# Varying a minibinder against the RWD domain of human IMPACT

Our target is the RWD domain of the human protein IMPACT: EEIEAMAAIYGEEWCVIDDCAKIFCIRISDDIDDPKWTLCLQVMLPNEYPGTAPPIYQLNAPWLKGQERADLSNSLEEIYIQNIGESILYLWVEKIRDVLIQK

Our starting binder is: SKTLAEEILDNYEENLEAYGRKGLSPEDFATVAAFLLMFFKWELRQNGIPESDPDFKAAVAALERLIERLAAQ

Co-folded model of the target and the binder:
């Protein structure tokens, strides 16, 4: 299942906030050894996810504001729209990582 | 200058405003608001700001007021 896969892939960066409510946090960085940019993606997976609803999410980083925040949010939402019915957390996390790397 | 609680609050208010602009049903907005409020409280605690701290209380009240304002529009 997606949750088990995410925990296996991301290890210590994956944090279970409330397993019953399906609330999780993933710490994402541009580089494991010498991070310049770090962002925590906080999600809640509603019962309708992935079938008919996206994750509810919060992008948490002190540096992420304004247009940059809006652009990243739009990117995640576009990924959901292009992949309705599919599990997309891995795609979201890797999109965020790509954005951090390109900074 | 802003406190840590106020800096964290800014991010949550921005996200809540974004959700408020999506035209969600009242039920769907209430779900989003409940999630953001609960996670905001969790994040404050993770940053060493317990529920007894005046900064916690003030920041939560501010987010609750924004939730009420957005729910009414």
């Amino acid at each position: 299942e997606e949750i088990e896969a995410m925990a296996a892939i991301y290890g210590e960066e994956w944090c279970v906030i409330d397993d019953c409510a399906k609330i999780f946090c993933i710490r994402i960085s541009d580089d494991i050894d010498d991070p310049k940019w770090t962002l925590c993606l906080q999600v809640m997976l509603p019962n309708e996810y992935p079938g008919t609803a996206p994750p509810i999410y919060q992008l948490n980083a002190p540096w992420l504001k304004g247009q940059e925040r809006a652009d990243l949010s739009n990117s995640l939402e576009e990924i959901y729209i292009q992949n309705i019915g599919e599990s997309i957390l891995y795609l979201w996390v890797e999109k965020i990582r790509d954005v951090l790397i390109q900074k | 200058s802003k406190t840590l609680a106020e800096e964290i609050l800014d991010n949550y208010e921005e996200n809540l405003e974004a959700y408020g602009r999506k035209g969600l049903s009242p039920e769907d907005f209430a779900t989003v608001a409940a999630f953001l409020l609960m996670f905001f409280k969790w994040e404050l605690r993770q940053n060493g700001i317990p529920e007894s701290d005046p900064d916690f209380k003030a920041a939560v009240a501010a987010l609750e007021r924004l939730i009420e304002r957005l729910a009414a529009q």

Every structure and binding outcome here is computed, not measured.

## Around the target's Glu77

We begin with the binder mutation Lys22Met, and my read of the prediction is a probable loss in affinity. Lys22, on the binder's first helix, forms a salt bridge with the target's Glu77. Uncharged methionine finds no lasting partner, which suggests that the charge pair matters. The starting design remains our reference, the best design so far.

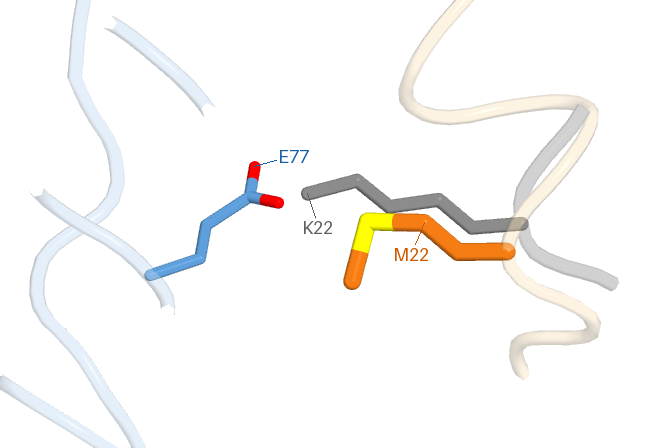
Lys22Met beside the target's Glu77, with the old side chain gray, the new one orange and the target blue. The close-ups each come from a single predicted structure, whose polar contacts are dashed; a bond that most other predictions lack is treated as absent in the text.

## Where the second helix meets the strands

Phe39Val, on the binder's second helix, is predicted to favor binding strongly. Phenylalanine lies against the target's Ile17, Ile23 and Gln42, while valine keeps Ile17 and Gln42. Contacts along the first helix also shift, so perhaps a smaller side chain lets the whole binder settle better. This becomes the reference.

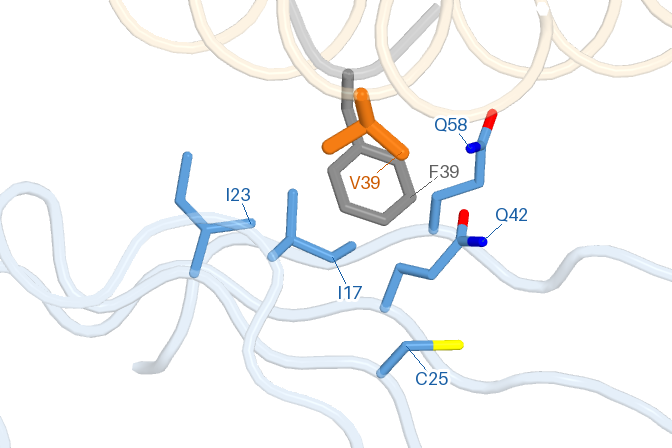
Phe39Val with the target's Ile17, Ile23, Cys25, Gln42 and Gln58.

Against that reference, Phe35Leu is expected to lose heavily on binding. The ring, one turn from position 39, spans the target's Ile23, Gln42, Val43, Met44, Ile56 and Tyr57. Leucine reaches only Ile23, Met44 and Ile56, and the binder's Met38 loses its packing too. This broad, largely nonpolar patch seems to need the ring, so Phe35 stays.

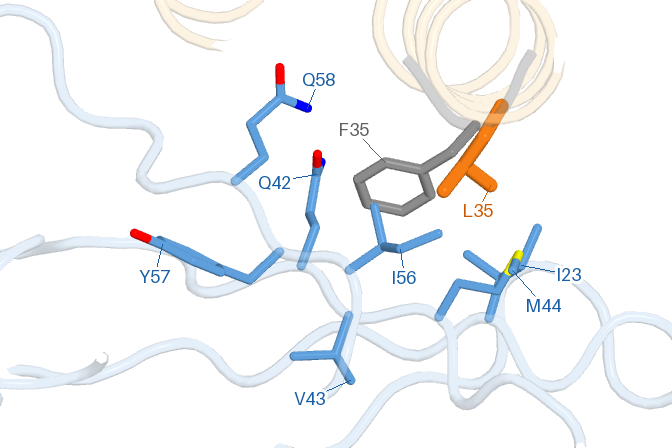
Phe35Leu among target residues including Ile23, Met44, Ile56 and Tyr57.

## Along the first helix

Next comes Glu7Ile, and relative to the reference, predicted binding is essentially unchanged. Neither glutamate nor isoleucine holds a contact with the target, which probably explains why such different chemistry matters so little. We keep Glu7.

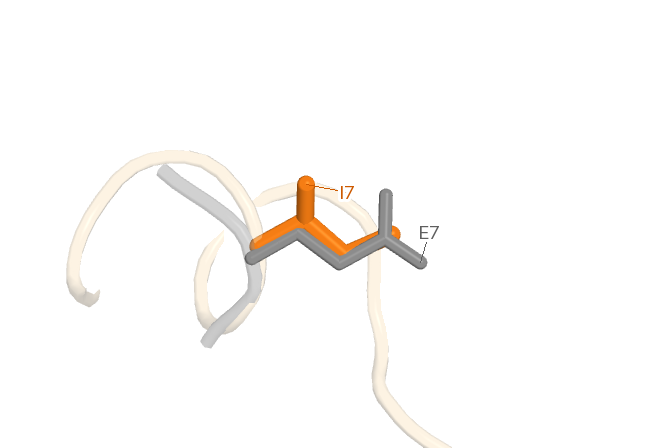
Glu7Ile, with no target residue near enough to draw.

For Asn11Ser, the computed effect on binding is about nil. Asparagine hydrogen-bonds to the target's Asn60 and Arg69, and serine, also small and polar, keeps the Asn60 bond. The binder's Glu14 loses its salt bridge to the target's Arg69 at no apparent net cost. The reference stands.

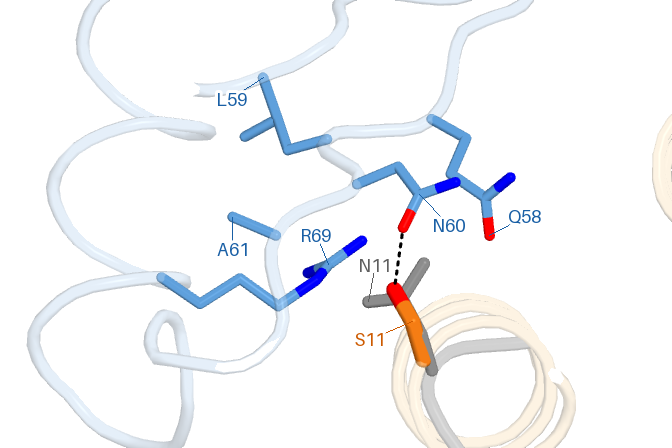
Asn11Ser near the target's Gln58, Leu59, Asn60, Ala61 and Arg69.

Introducing Asn11Asp is predicted to lower binding. Aspartate gives up the hydrogen bonds to the target's Asn60 and Arg69 and only grazes Gln58 and Lys65. The binder's Glu14 again loses its salt bridge, but that was tolerated with serine, so the missing Asn60 bond is the likelier cause in this setting. We retain Asn11.

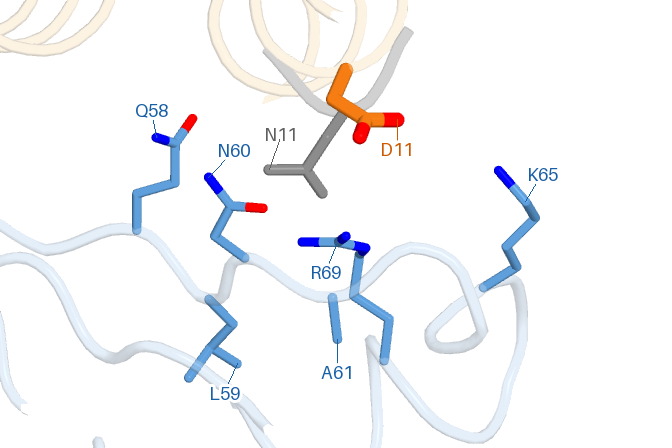
Asn11Asp with target residues including Gln58, Asn60, Lys65 and Arg69.

My read on Tyr12Thr is probably no real difference in modelled affinity. Tyrosine rests against the target's Gln58, which the shorter threonine hardly reaches. The binder's Phe35 picks up contact with that glutamine, possibly compensating. We leave the mutation behind.

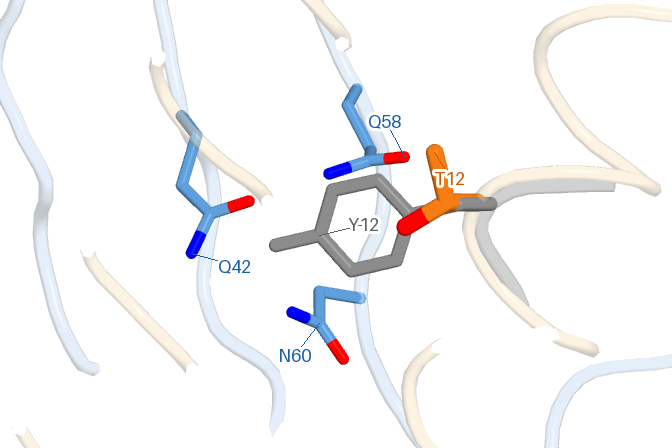
Tyr12Thr beside the target's Gln42, Gln58 and Asn60.

Asn15Gly favors binding in the prediction. Asparagine hydrogen-bonds to the target's Gln58, Arg69 and Leu59 backbone, whereas glycine merely brushes this surface. The binder's Asn11 now trades its earlier hydrogen bonds for ones to the target's Gln58 and Ala61 backbone, and the binder's Tyr12 bonds to the target's Gln42. I infer that removing the side chain lets the helix sit more comfortably. This is our new reference.

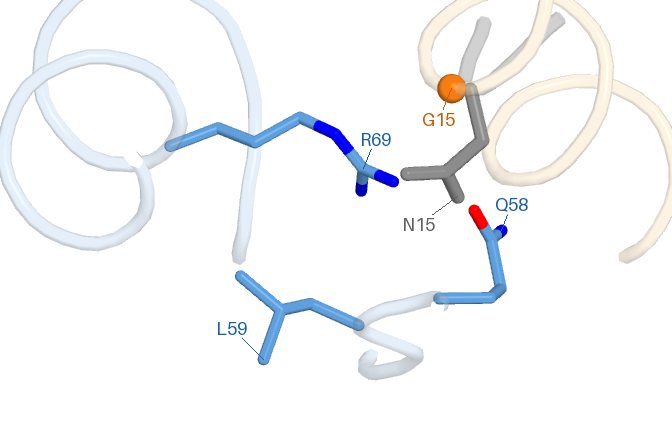
Asn15Gly facing the target's Gln58, Leu59 and Arg69.

Against this reference, Lys22Leu likely loses on computed binding. Leucine cannot form the salt bridge to the target's Glu77, and the binder's Asn11 and Tyr12 shed some contacts as well. As with methionine, the lost positive charge is the natural explanation. Lys22 stays.

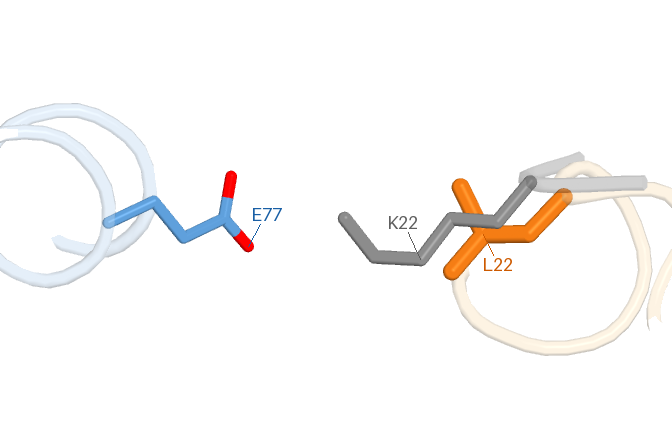
Lys22Leu beside the target's Glu77.

## Around the target's Gln42 and its neighboring strands

This round brings Glu43Thr, on the second helix, and predicted binding improves over the reference. Glutamate hydrogen-bonds to the target's Asn60, while threonine bonds to Gln42 instead. A short, neutral side chain may be cheaper to hold in place here than a long, charged one. We carry Thr43 forward in the reference, alongside Val39 and Gly15.

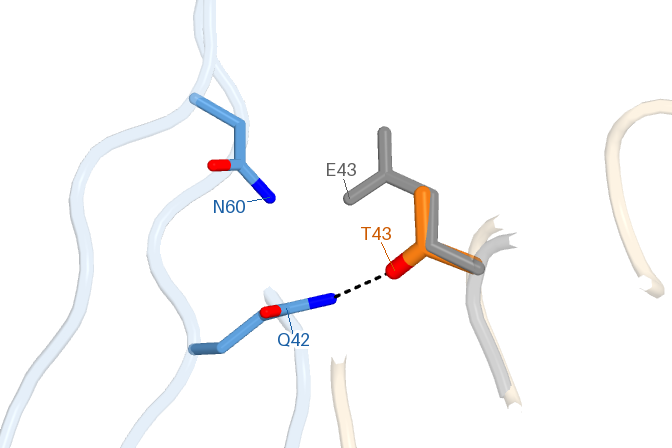
Glu43Thr with the target's Gln42 and Asn60.

Next door, Trp42Val has a negligible predicted effect on binding. Tryptophan covers the target's Cys15, Ile17 and Cys25, and valine scarcely reaches Ile17. You might expect a penalty for uncovering that nonpolar surface, and the contacts don't explain its absence. We keep Trp42.

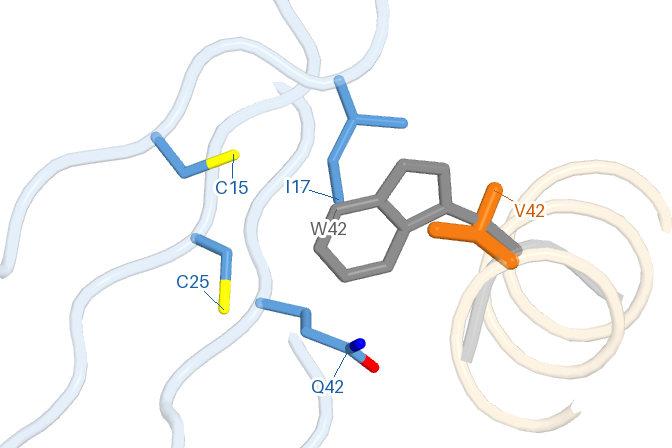
Trp42Val near the target's Cys15, Ile17, Cys25 and Gln42.

Introducing Tyr12Ser on the first helix is expected to leave binding intact. In this reference, tyrosine hydrogen-bonds to the target's Gln42 and Asn60 and leans on Gln58 and Asn60. Serine only skims Gln58, so those interactions seem to bring little net benefit. The reference is unchanged.

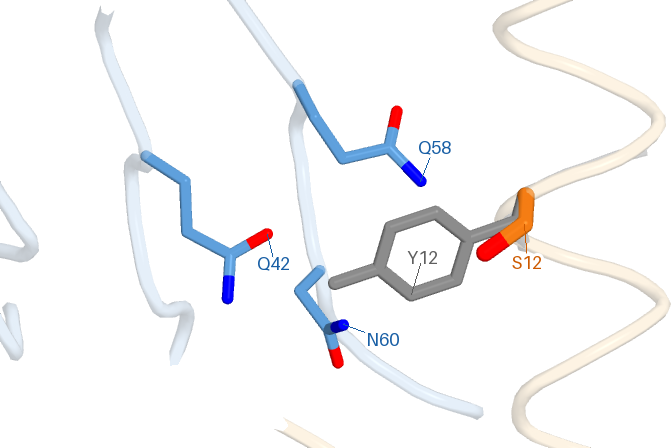
Tyr12Ser with the target's Gln42, Gln58 and Asn60.

For Val39Thr, I read the prediction as probably no real change in affinity. Threonine is about valine's size, preserves its packing against the target's Gln42 and adds a hydrogen bond to it. That bond may simply repay the cost of taking a hydroxyl out of water. Val39 stays.

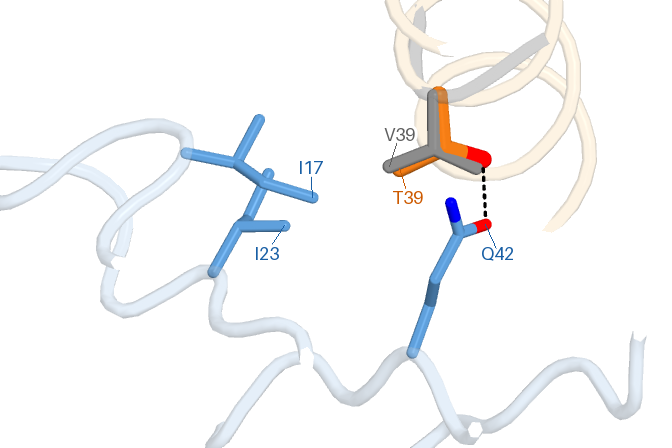
Val39Thr beside the target's Ile17, Ile23 and Gln42.

Val39Ala has a neutral influence on modelled binding. Where valine nestles against the target's Gln42, alanine makes only glancing contact with it and with Ile17. This suggests that staying small matters more at position 39 than making any particular contact. We continue with valine.

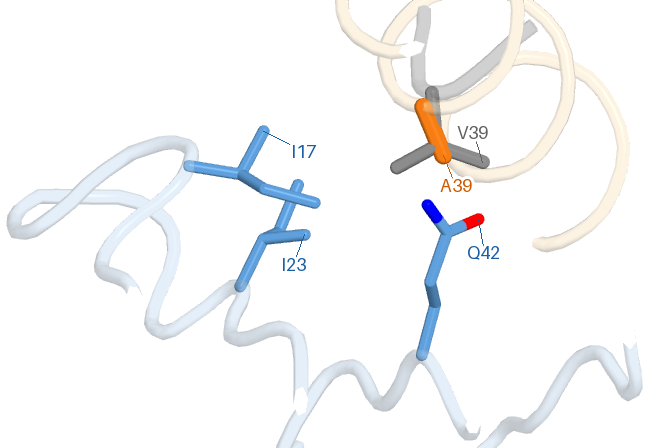
Val39Ala beside the target's Ile17, Ile23 and Gln42.

Against the reference, Thr31Phe likely ties on predicted binding. Threonine, early in the second helix, is only just in reach of the target's Met44 and Ile56, and phenylalanine packs against both. The chemistry looks suitable, and the contacts don't tell us why no gain follows. We keep Thr31.

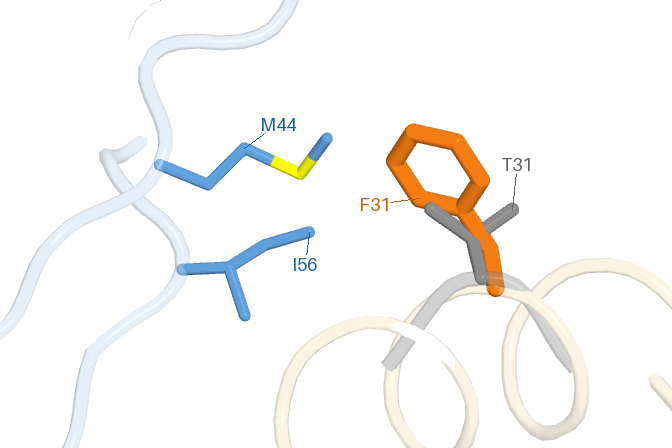
Thr31Phe near the target's Met44 and Ile56.

## The target's Lys65 loop and the strand surface

With Glu14Tyr, on the first helix, computed binding holds about level with the reference. Both side chains hydrogen-bond to the target's Gly66 backbone and lie against Arg69, which may be why they are interchangeable. Contact with the target's Lys65 fades, including a salt bridge from the binder's Asp10 and a possible repulsion from its Lys2. Glu14 stays.

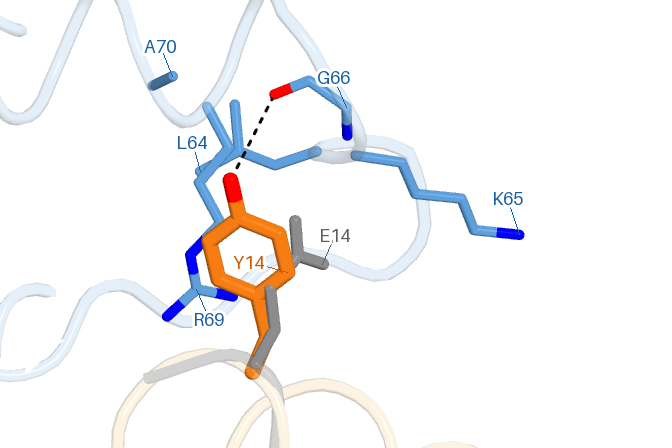
Glu14Tyr with the target's Leu64, Lys65, Gly66, Arg69 and Ala70.

Back on the second helix, the predicted effect of Val39Tyr on binding is strongly unfavorable. Valine contacts just the target's Gln42, while tyrosine adds Ile17, Ile23 and Cys25 and hydrogen-bonds to the backbone of Phe24 and Cys25. More contacts need not mean a better fit: as with phenylalanine, I suspect the ring keeps the binder from seating well. We retain Val39.

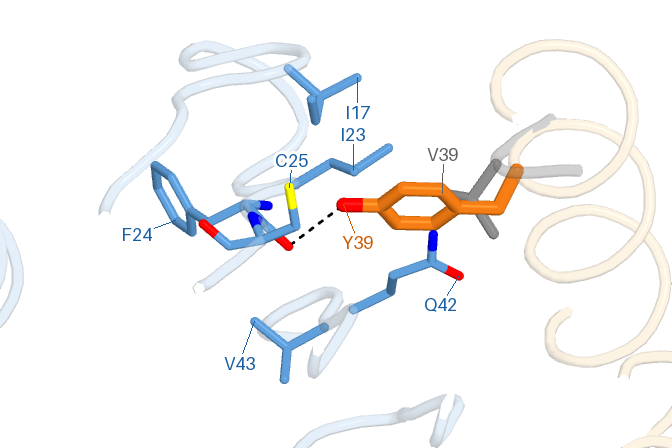
Val39Tyr among the target's Ile17, Ile23, Phe24, Cys25, Gln42 and Val43.

Introducing Tyr12His is predicted to leave binding much as it is. Histidine still lies against the target's Gln58 and hydrogen-bonds to it, replacing tyrosine's bonds to Gln42 and Asn60. Together with threonine and serine, it points to a tolerant position. The reference stands.

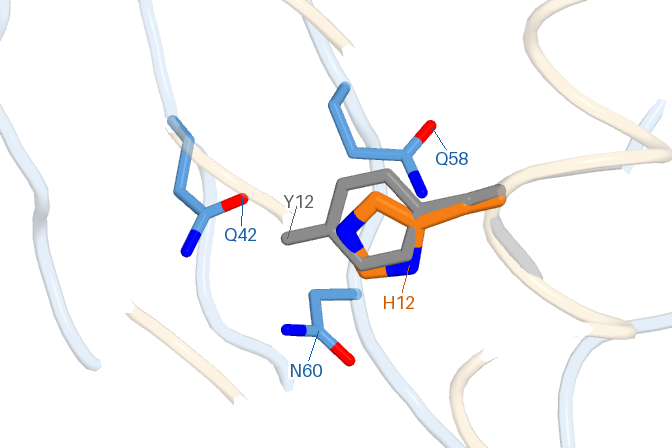
Tyr12His facing the target's Gln42, Gln58 and Asn60.

We return to Asn11Asp, now with Gly15 and Thr43 in the binder, and my read is probably no real difference in predicted affinity. Position 11 now uses its backbone to bond to the target's Gln58 and Arg69, and has no Asn60 hydrogen bond to lose. Aspartate preserves those bonds and the one to the target's Ala61 backbone, and takes over the salt bridge to Lys65 from the binder's Asp10. That altered setting may explain why the earlier penalty disappears. We keep Asn11.

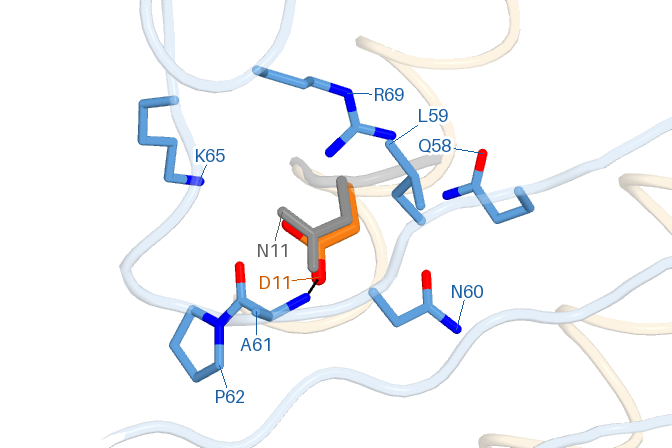
Asn11Asp with target residues including Gln58, Asn60, Ala61, Lys65 and Arg69.

## The interface as a whole

The best design in this series carries Asn15Gly, Phe39Val and Glu43Thr, and it is predicted to bind far better than the start, with a confidently modelled interface.

Its sequence is: SKTLAEEILDNYEEGLEAYGRKGLSPEDFATVAAFLLMVFKWTLRQNGIPESDPDFKAAVAALERLIERLAAQ

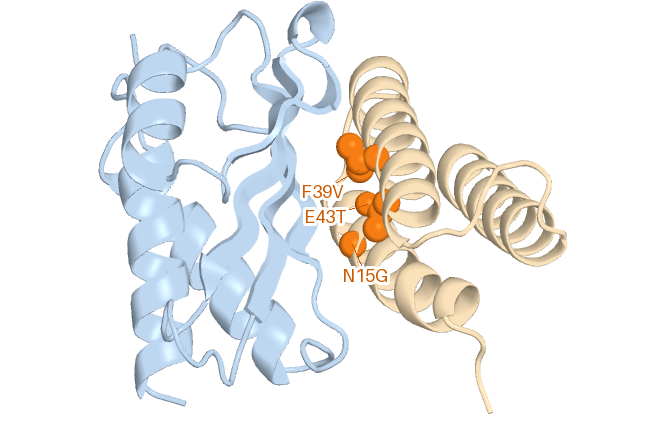
The final complex, with the target pale blue, the binder pale orange and the mutations Asn15Gly, Phe39Val and Glu43Thr as orange spheres.

So what does this target want? The predictions favor a binder anchored by phenylalanine at position 35, spread over the target's patch around Ile23, Met44 and Ile56, and by a positively charged lysine at 22, paired with the target's Glu77. They also favor compact residues facing the strands: glycine at binder position 15, threonine at 43, and valine, threonine or alanine at 39.

Binder positions 7, 12, 14, 31 and 42 tolerate the replacements tried, at least one at a time. Position 11 accepts a small polar residue, though aspartate is tolerated only in the design with Gly15 and Thr43. The predictions argue against a nonpolar residue at 22 and, most strongly, against shrinking 35 to leucine or placing an aromatic ring at 39.